Researcher: The target is a Roadblock/LAMTOR2 domain-containing protein from unclassified Acidobacteriota: MRSVLQEVLDRIPGSLGAAVVGLDGIPVEKVSARPGFSIDLASAEAIGVIKRAVASMRDRPAGDLEELSITGKSGLTVLRALGSDYYLCVVVGPDGIPGRARYEAWRAGLQLQEAIG

The starting antibody Fv, numbered sequentially along each chain, is: VH: EVQLVESGGALVQPGRSLRLSCAASGFNLIFYTMHWVRQAPGKGLEWVSGIRPGDIIIGYADSVKGRFTISRDNAKNSLYLQVNSLRAEDTALYYCVKRPRVDRLGKEQPGSSGYWGQGTLVTVSS VL: DIVMTQFPLSLPVTPGEPASISCRSSQSLLDSDGFNYLDWYLQKPGQSPQLLIYLASNRASGVPDRFSGSGSGTDFTLKISRVEAEDVGVYYCMQSYKLPTFGQGTRLEIK

Backbone model:
């Protein structure tokens, strides 16, 4: 599990951290690229956004939320569903490439979903 | 196939310590709420302690608080109960318990059923 | 702690007839998420307990549909529509709304 998260960081230049997070906002597994970056705080904030996005999609024909990405001037966060009760959260700094981050999150999501069951 | 195999139970004198172990297979226990539940000979069930995903300790029964410590080791896929300062009333069969995972509607997710191990016997006697 | 009281404590039943076991909690088990945090377990002779009902009314995987759970708040009931010989054992309710606690158990026997 942690080795999959570390591989995500290794494959995404400028990545800051990655975690598998439950709906309570608490990481089950996590890795950080630097001591100053709080993946715990990023994960808690991300779950707050996810809950609102899921509520917004409730009656829409698109189906269940699979992925959400947030891109800003200071970087980006990719959130990918791992079943109904867990999410992969990947945080990348301002020089990150959104397409790369989304692709690697998708790849890791397949492995993590298998591990969760 | 899900299995929970408890070990570490023994016959010990009062005041001694044991470490109870529960080896999980067929699932990754870090994604599940896990409990220790004990049953004294001929008696009912007593919850002892529990741990949620993210290593969040639920708590301890008053009868064991301050003496018992729950933990888990993700690398070994194992749950532990450190039992210190044992007393005669701690004599029991100690079960490792897996709670099911449920979706937002409260329904059990596929492959996430609850399960109880066979238990490990702790006997505290002079 | 939340006290869980079961009744009856002993329940002799004729095979093929229904059975009902009650469980009362000293506090409401209904959370703001809409769920009642009440489970039912069966411990058959010589076996580990097994989960029958979770969140008051949901049958666990592999549990026959003759078992049903109902109730809300402080009063809960487990029903068996037609008792079979394999249903003998001790039935426990347990709350997980706060630190988990069990009822004292109901011994179901064939008379």
């Amino acid at each position: 599990m942690r080795s999959v998260l570390q591989e995500v960081l290794d494959r995404i230049p400028g990545s800051l951290g990655a975690a598998v997070v439950g709906l309570d906002g608490i990481p089950v597994e996590k890795v950080s690229a630097r001591p100053g970056f709080s993946i715990d705080l990023a994960s808690a904030e991300a779950i707050g956004v996810i809950k609102r996005a899921v509520a917004s999609m409730r009656d829409r024909p698109a189906g269940d939320l699979e992925e959400l990405s947030i891109t800003g001037k200071s970087g980006l966060t990719v959130l990918r569903a791992l079943g109904s009760d867990y999410y992969l959260c990947v945080v990348v700094g301002p020089d990150g490439i959104p397409g790369r981050a989304r692709y690697e999150a998708w790849r890791a999501g397949l492995q993590l979903q298998e591990a969760i069951g | 196939e899900v299995q929970l195999v408890e070990s570490g139970g023994a016959l010990v004198q009062p005041g001694r310590s044991l470490r109870l172990s529960c080896a999980a297979s067929g699932f990754n226990l870090i994604f599940y709420t896990m409990h220790w539940v004990r049953q004294a000979p001929g008696k009912g069930l007593e919850w002892v302690s529990g741990i949620r995903p993210g290593d969040i300790i639920i708590g301890y029964a008053d009868s064991v608080k301050g003496r018992f410590t729950i933990s888990r080791d993700n690398a070994k896929n194992s749950l532990y109960l450190q039992v210190n300062s044992l007393r005669a009333e701690d004599t029991a069969l100690y079960y490792c318990v897996k709670r099911p995972r449920v979706d937002r509607l409260g329904k059990e997710q596929p492959g996430s059923s609850g399960y109880w191990g066979q238990g490990t016997l702790v006997t505290v006697s002079s | 702690d939340i006290v869980m009281t079961q009744f009856p404590l002993s329940l002799p039943v004729t095979p093929g007839e229904p059975a009902s076991i009650s469980c009362r909690s000293s506090q409401s088990l209904l959370d703001s998420d809409g769920f009642n945090y009440l489970d039912w377990y069966l411990q058959k002779p010589g076996q580990s307990p097994q989960l029958l009902i979770y969140l008051a009314s949901n049958r666990a995987s592999g549990v026959p549909d003759r078992f049903s759970g109902s109730g809300s708040g402080t009063d809960f009931t487990l029903k068996i529509s037609r008792v079979e010989a394999e249903d003998v054992g001790v039935y426990y309710c347990m709350q997980s709304y706060k630190l988990p606690t069990f009822g004292q158990g109901t011994r179901l026997e064939i008379k």

Modeller: All structures and binding changes here come from a model's prediction of each variant's interface, not from measurement.

Researcher: Heavy-chain Ile56, in CDR-H2, rests against Ile26 in a target loop. What is the predicted effect of Ile56 to Phe on binding?

Modeller: Negative, and strongly so. The starting design remains the template, the base for further edits. The variant has no reliable predicted placement, so its contacts are unknown. A rigid aromatic ring may fit poorly beside target Ile26.

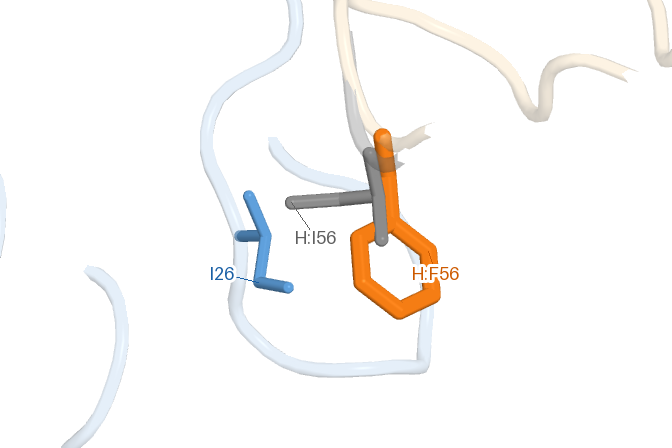
Heavy-chain Ile56 to Phe beside target Ile26, with the old side chain in gray, the new one in orange and the target in blue. The close-ups each come from a single predicted structure, whose polar contacts are dashed; the text goes by what most predictions agree on, which may be fewer bonds.

Researcher: Nearby, heavy-chain Gly54 only grazes target Ile26, Pro27 and Val28. Does predicted binding rise after Gly54 to Leu?

Modeller: No, it falls sharply, and Gly54 stays. The model cannot dock this variant with confidence. There may be too little room for leucine, or the loop may need a backbone shape that glycine adopts more easily.

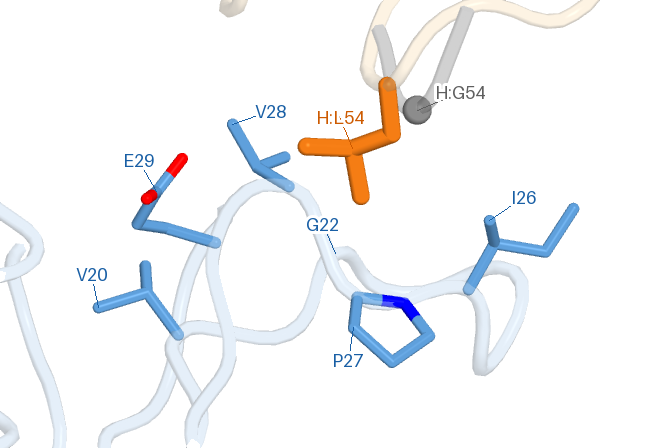
Heavy-chain Gly54 to Leu, overlaid on the template's pose, near target Ile26, Pro27 and Val28.

Researcher: Take three heavy-chain edits together: Ile30 to Phe, Gly54 to Arg and Ile56 to Val. Ile30, in CDR-H1, touches target Val28, while the other two sit by target Ile26. Suppose I claim this variant binds better than the template. Do the predictions agree?

Modeller: They disagree; it is predicted to bind far worse, so none of the edits is kept. No trustworthy arrangement of the complex emerges. Losing Gly54 again is a plausible cause, but the three effects cannot be separated.

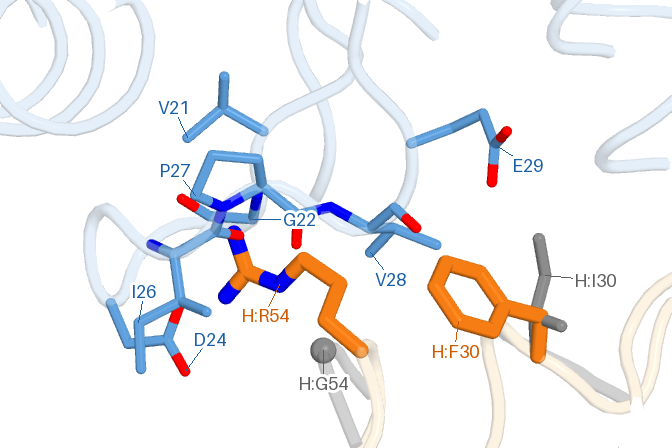
Heavy-chain Gly54 to Arg and Ile30 to Phe, overlaid on the template's pose, near target Asp24, Ile26, Val28 and Glu29.

Researcher: Heavy-chain Arg104, in CDR-H3, has no consistent contact with the target. I only have budget for variants expected to improve binding. Does Arg104 to Leu qualify?

Modeller: It qualifies; predicted binding goes up, and this becomes the template. Leu104 settles against target Leu23 in a loop and Lys51 and Val54 in a helix. Those side chains, including the carbon stem of lysine, offer a nonpolar patch that probably suits leucine, whereas arginine would bring a positive charge toward another.

Elsewhere, heavy-chain Asp103 now touches target Ser84. Heavy-chain Arg101 and Gln109 both gain packing against target Asp85, though Gln109 loses its hydrogen bond to that residue.

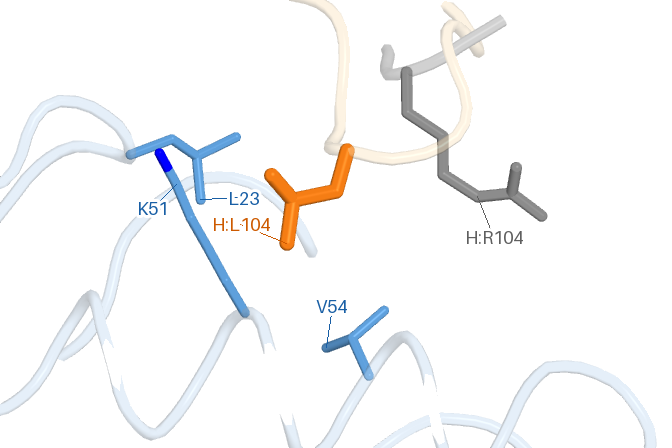
Heavy-chain Arg104 to Leu with target Leu23, Lys51 and Val54.

Researcher: Back to heavy-chain Ile30, which leans on target Val28. What does Ile30 to Val do to modelled binding?

Modeller: The effect is neutral, so the template keeps Ile30. Valine still reaches target Val28, which suggests that isoleucine's extra carbon adds little. Heavy-chain Arg101 gains a hydrogen bond to the backbone of target Ile116, without an evident benefit.

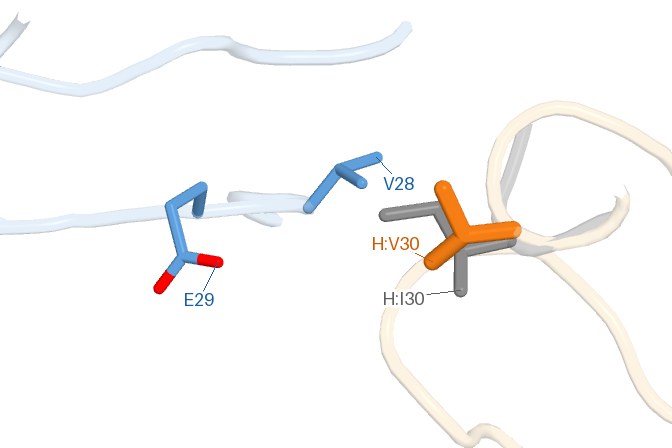
Heavy-chain Ile30 to Val with target Val28 and Glu29.

Researcher: Heavy-chain Phe31 sits among target Met1, Val28, Tyr86 and Ile116, and makes a backbone hydrogen bond to Tyr86. Is binding expected to rise after Phe31 to His?

Modeller: No, it is expected to fall steeply, and Phe31 stays. Where this variant would sit on the target is uncertain. Histidine is smaller and more polar, so it probably makes a poor substitute in such a hydrophobic pocket.

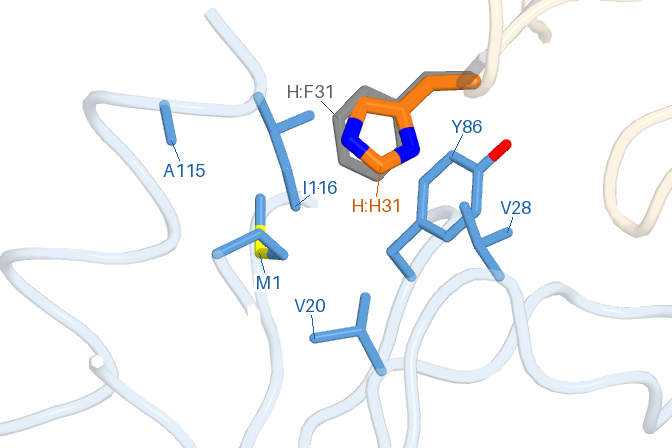
Heavy-chain Phe31 to His, overlaid on the template's pose, among target Met1, Val28, Tyr86 and Ile116.

Researcher: In the template's CDR-H3, heavy-chain Gln109 hydrogen-bonds to the side chain and backbone of target Ser84 and lies against Asp85. My claim is that Gln109 to Ile makes a better binder. Agree or disagree?

Modeller: Agree, it is predicted to bind better, and Ile109 joins Leu104 in the template. Isoleucine gives up the hydrogen bonds but stays against target Asp85. The contacts alone do not explain the gain. Perhaps those bonds were worth little in competition with water, and a less flexible side chain is cheaper to hold in place.

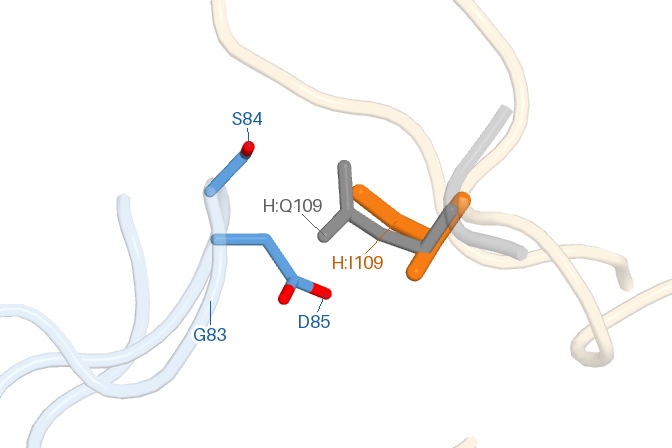
Heavy-chain Gln109 to Ile with target Gly83, Ser84 and Asp85.

Researcher: With heavy-chain Ile109 now resting on target Asp85, does Ile109 to Val earn a place in my budget?

Modeller: It doesn't; predicted binding is flat, and Ile109 stays. Valine keeps the contact with target Asp85, so a shorter branched side chain appears to be enough.

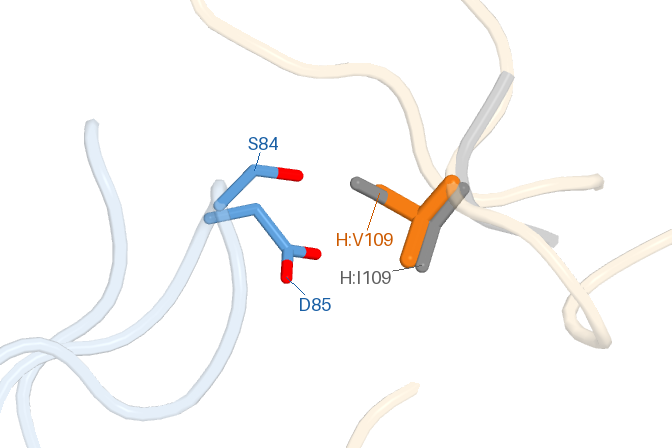
Heavy-chain Ile109 to Val with target Ser84 and Asp85.

Researcher: Heavy-chain Asn28, in CDR-H1, just brushes Ala115 in a target helix. What is the computed effect of Asn28 to Met on binding?

Modeller: Neutral. The template keeps Asn28. Methionine lies against target Met1 and Ala115, but the added contact brings no clear gain. The cost of ordering a flexible side chain may offset it.

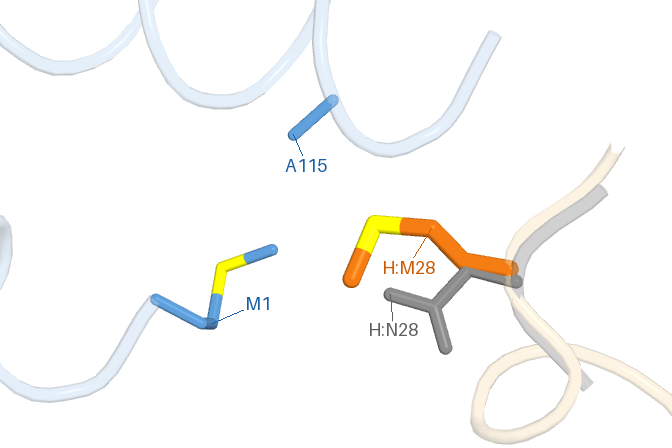
Heavy-chain Asn28 to Met with target Met1 and Ala115.

Researcher: Light-chain Tyr97, in CDR-L3, makes no lasting contact with the target. Does predicted binding rise with Tyr97 to Leu?

Modeller: No, it stays about level, and the template is unchanged. Leucine does not engage the target either, probably because this position lies too far from it.

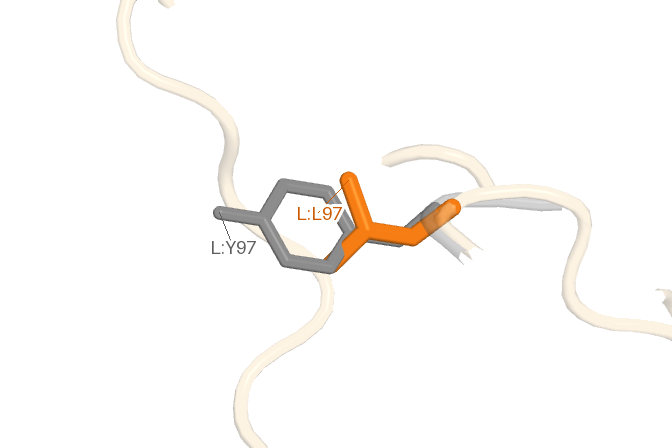
Light-chain Tyr97 to Leu, with no target residue close enough to be drawn.

Researcher: Return to heavy-chain Phe31, surrounded by target Met1, Val28, Tyr86 and Ile116. I propose that Phe31 to Trp improves on the template. Do you agree?

Modeller: I disagree; it is predicted to bind far worse, so Phe31 remains. Tryptophan keeps those contacts and the backbone hydrogen bond, and even reaches target Val20, so the contacts do not account for the drop. The larger ring may strain the fit, and touching more residues need not mean fitting them better.

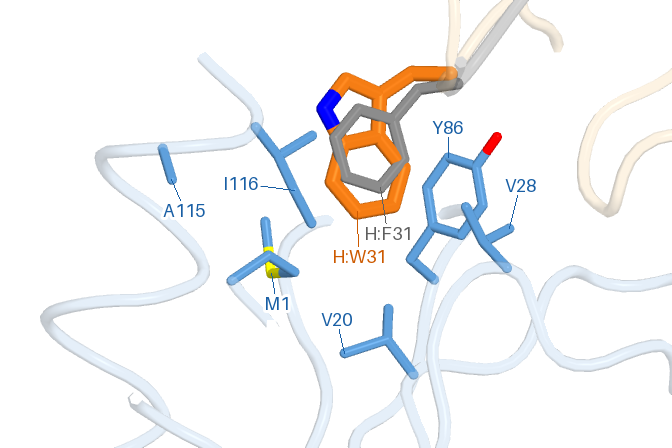
Heavy-chain Phe31 to Trp among target Met1, Val20, Val28, Tyr86 and Ile116.

Researcher: Heavy-chain Ile109 still sits against target Asp85. Does Ile109 to Gly qualify for my budget?

Modeller: It doesn't; modelled binding goes down, and the template retains Ile109. Glycine has no stable contact with the target and may also loosen the loop. Since valine holds up, the position seems to benefit from a side chain that can reach target Asp85.

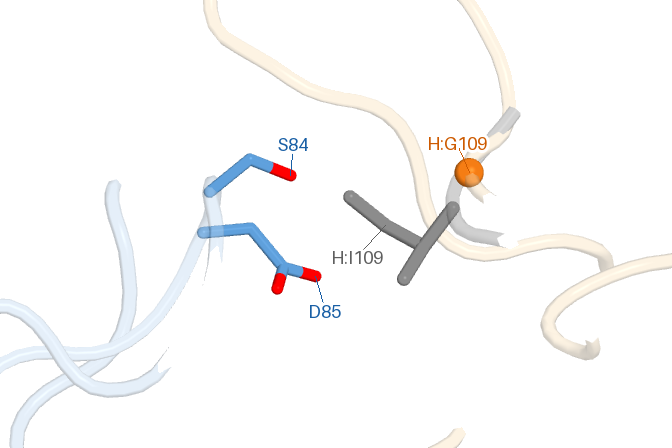
Heavy-chain Ile109 to Gly with target Ser84 and Asp85.

Researcher: At heavy-chain Ile30, the neighbour of target Val28, how does Ile30 to Tyr affect predicted binding?

Modeller: Negatively, so the edit is dropped. Tyrosine hydrogen-bonds to the backbone of target Val28, and both touches and hydrogen-bonds to Glu29 on the same strand. However, the packing against Val28 disappears, as does that of heavy-chain Ile56 against target Ile26 and heavy-chain Arg101 against target Tyr86. The bulky ring may shift the antibody enough to outweigh its new bonds.

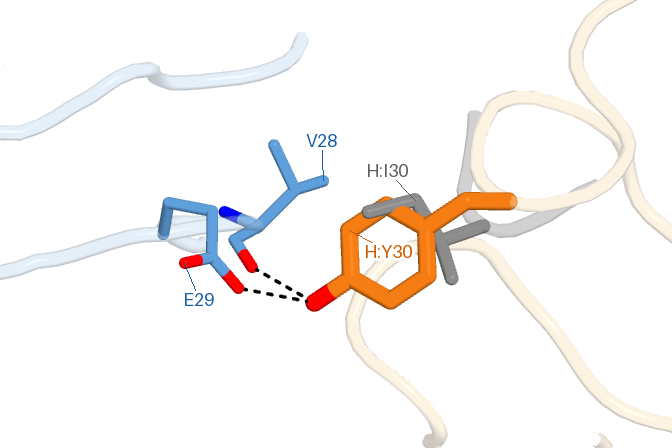
Heavy-chain Ile30 to Tyr with target Val28 and Glu29.

Researcher: Consider heavy-chain Ile30 to Leu, Ile56 to Arg and Glu108 to Met together. Ile30 touches target Val28, Ile56 touches target Ile26, and Glu108, in CDR-H3, has no regular partner on the target. Does predicted binding rise?

Modeller: Yes, it rises, and all three edits enter the template. Leu30 lies against both target Val28 and Glu29. Arg56 keeps the contact with target Ile26 and adds a salt bridge to Asp24, while Met108 still finds no steady partner. Arginine's flexible stem and charged tip plausibly suit that mix of nonpolar and acidic residues, but no variant isolates any of these edits, so the gain belongs to the set.

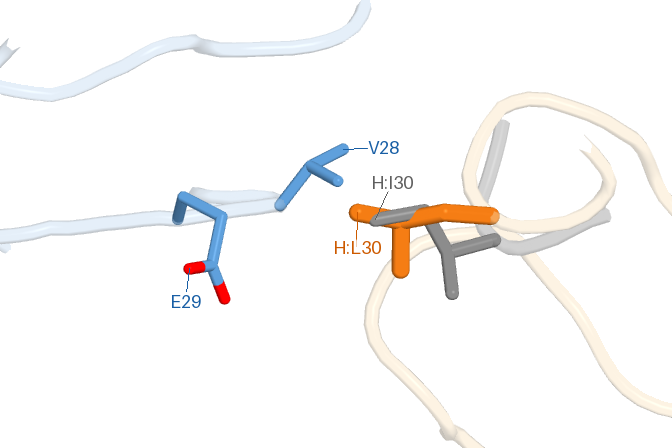
Heavy-chain Ile30 to Leu with target Val28 and Glu29.

Researcher: Which design comes out best overall?

Modeller: That variant, which carries heavy-chain Ile30 to Leu, Ile56 to Arg, Arg104 to Leu, Glu108 to Met and Gln109 to Ile. It is predicted to bind far better than the starting design, and its interface is modelled with confidence.

Its sequence is: VH: EVQLVESGGALVQPGRSLRLSCAASGFNLLFYTMHWVRQAPGKGLEWVSGIRPGDRIIGYADSVKGRFTISRDNAKNSLYLQVNSLRAEDTALYYCVKRPRVDLLGKMIPGSSGYWGQGTLVTVSS VL: DIVMTQFPLSLPVTPGEPASISCRSSQSLLDSDGFNYLDWYLQKPGQSPQLLIYLASNRASGVPDRFSGSGSGTDFTLKISRVEAEDVGVYYCMQSYKLPTFGQGTRLEIK

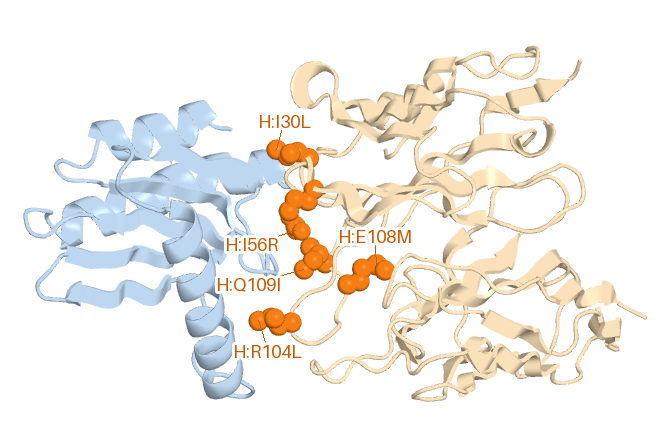
The whole final complex, with the target in pale blue, the antibody in pale orange and the side chains that differ from the start as orange spheres.

Researcher: So what does this target want from a binder?

Modeller: The predictions favor an interface carried by the heavy-chain loops, with nonpolar side chains of the proper size. Heavy-chain Phe31 suits the pocket formed by target Met1, Val28, Tyr86 and Ile116, and heavy-chain Leu104 suits the patch of target Leu23, Lys51 and Val54. They also favor an aliphatic residue at heavy-chain position 30, against target Val28, and isoleucine or valine at heavy-chain position 109, against target Asp85.

Around these, the favored design pairs arginines with acidic target loops: heavy-chain Arg101 with target Asp85, and heavy-chain Arg56 with target Asp24, which heavy-chain Arg52 engages in the starting design. The separate value of these salt bridges is untested.

On the heavy chain, the predictions favor keeping Gly54 and avoiding histidine or tryptophan at 31, tyrosine at 30, phenylalanine at 56 and glycine at 109. Overall, they appear to reward a close fit more than extra bulk or extra hydrogen bonds.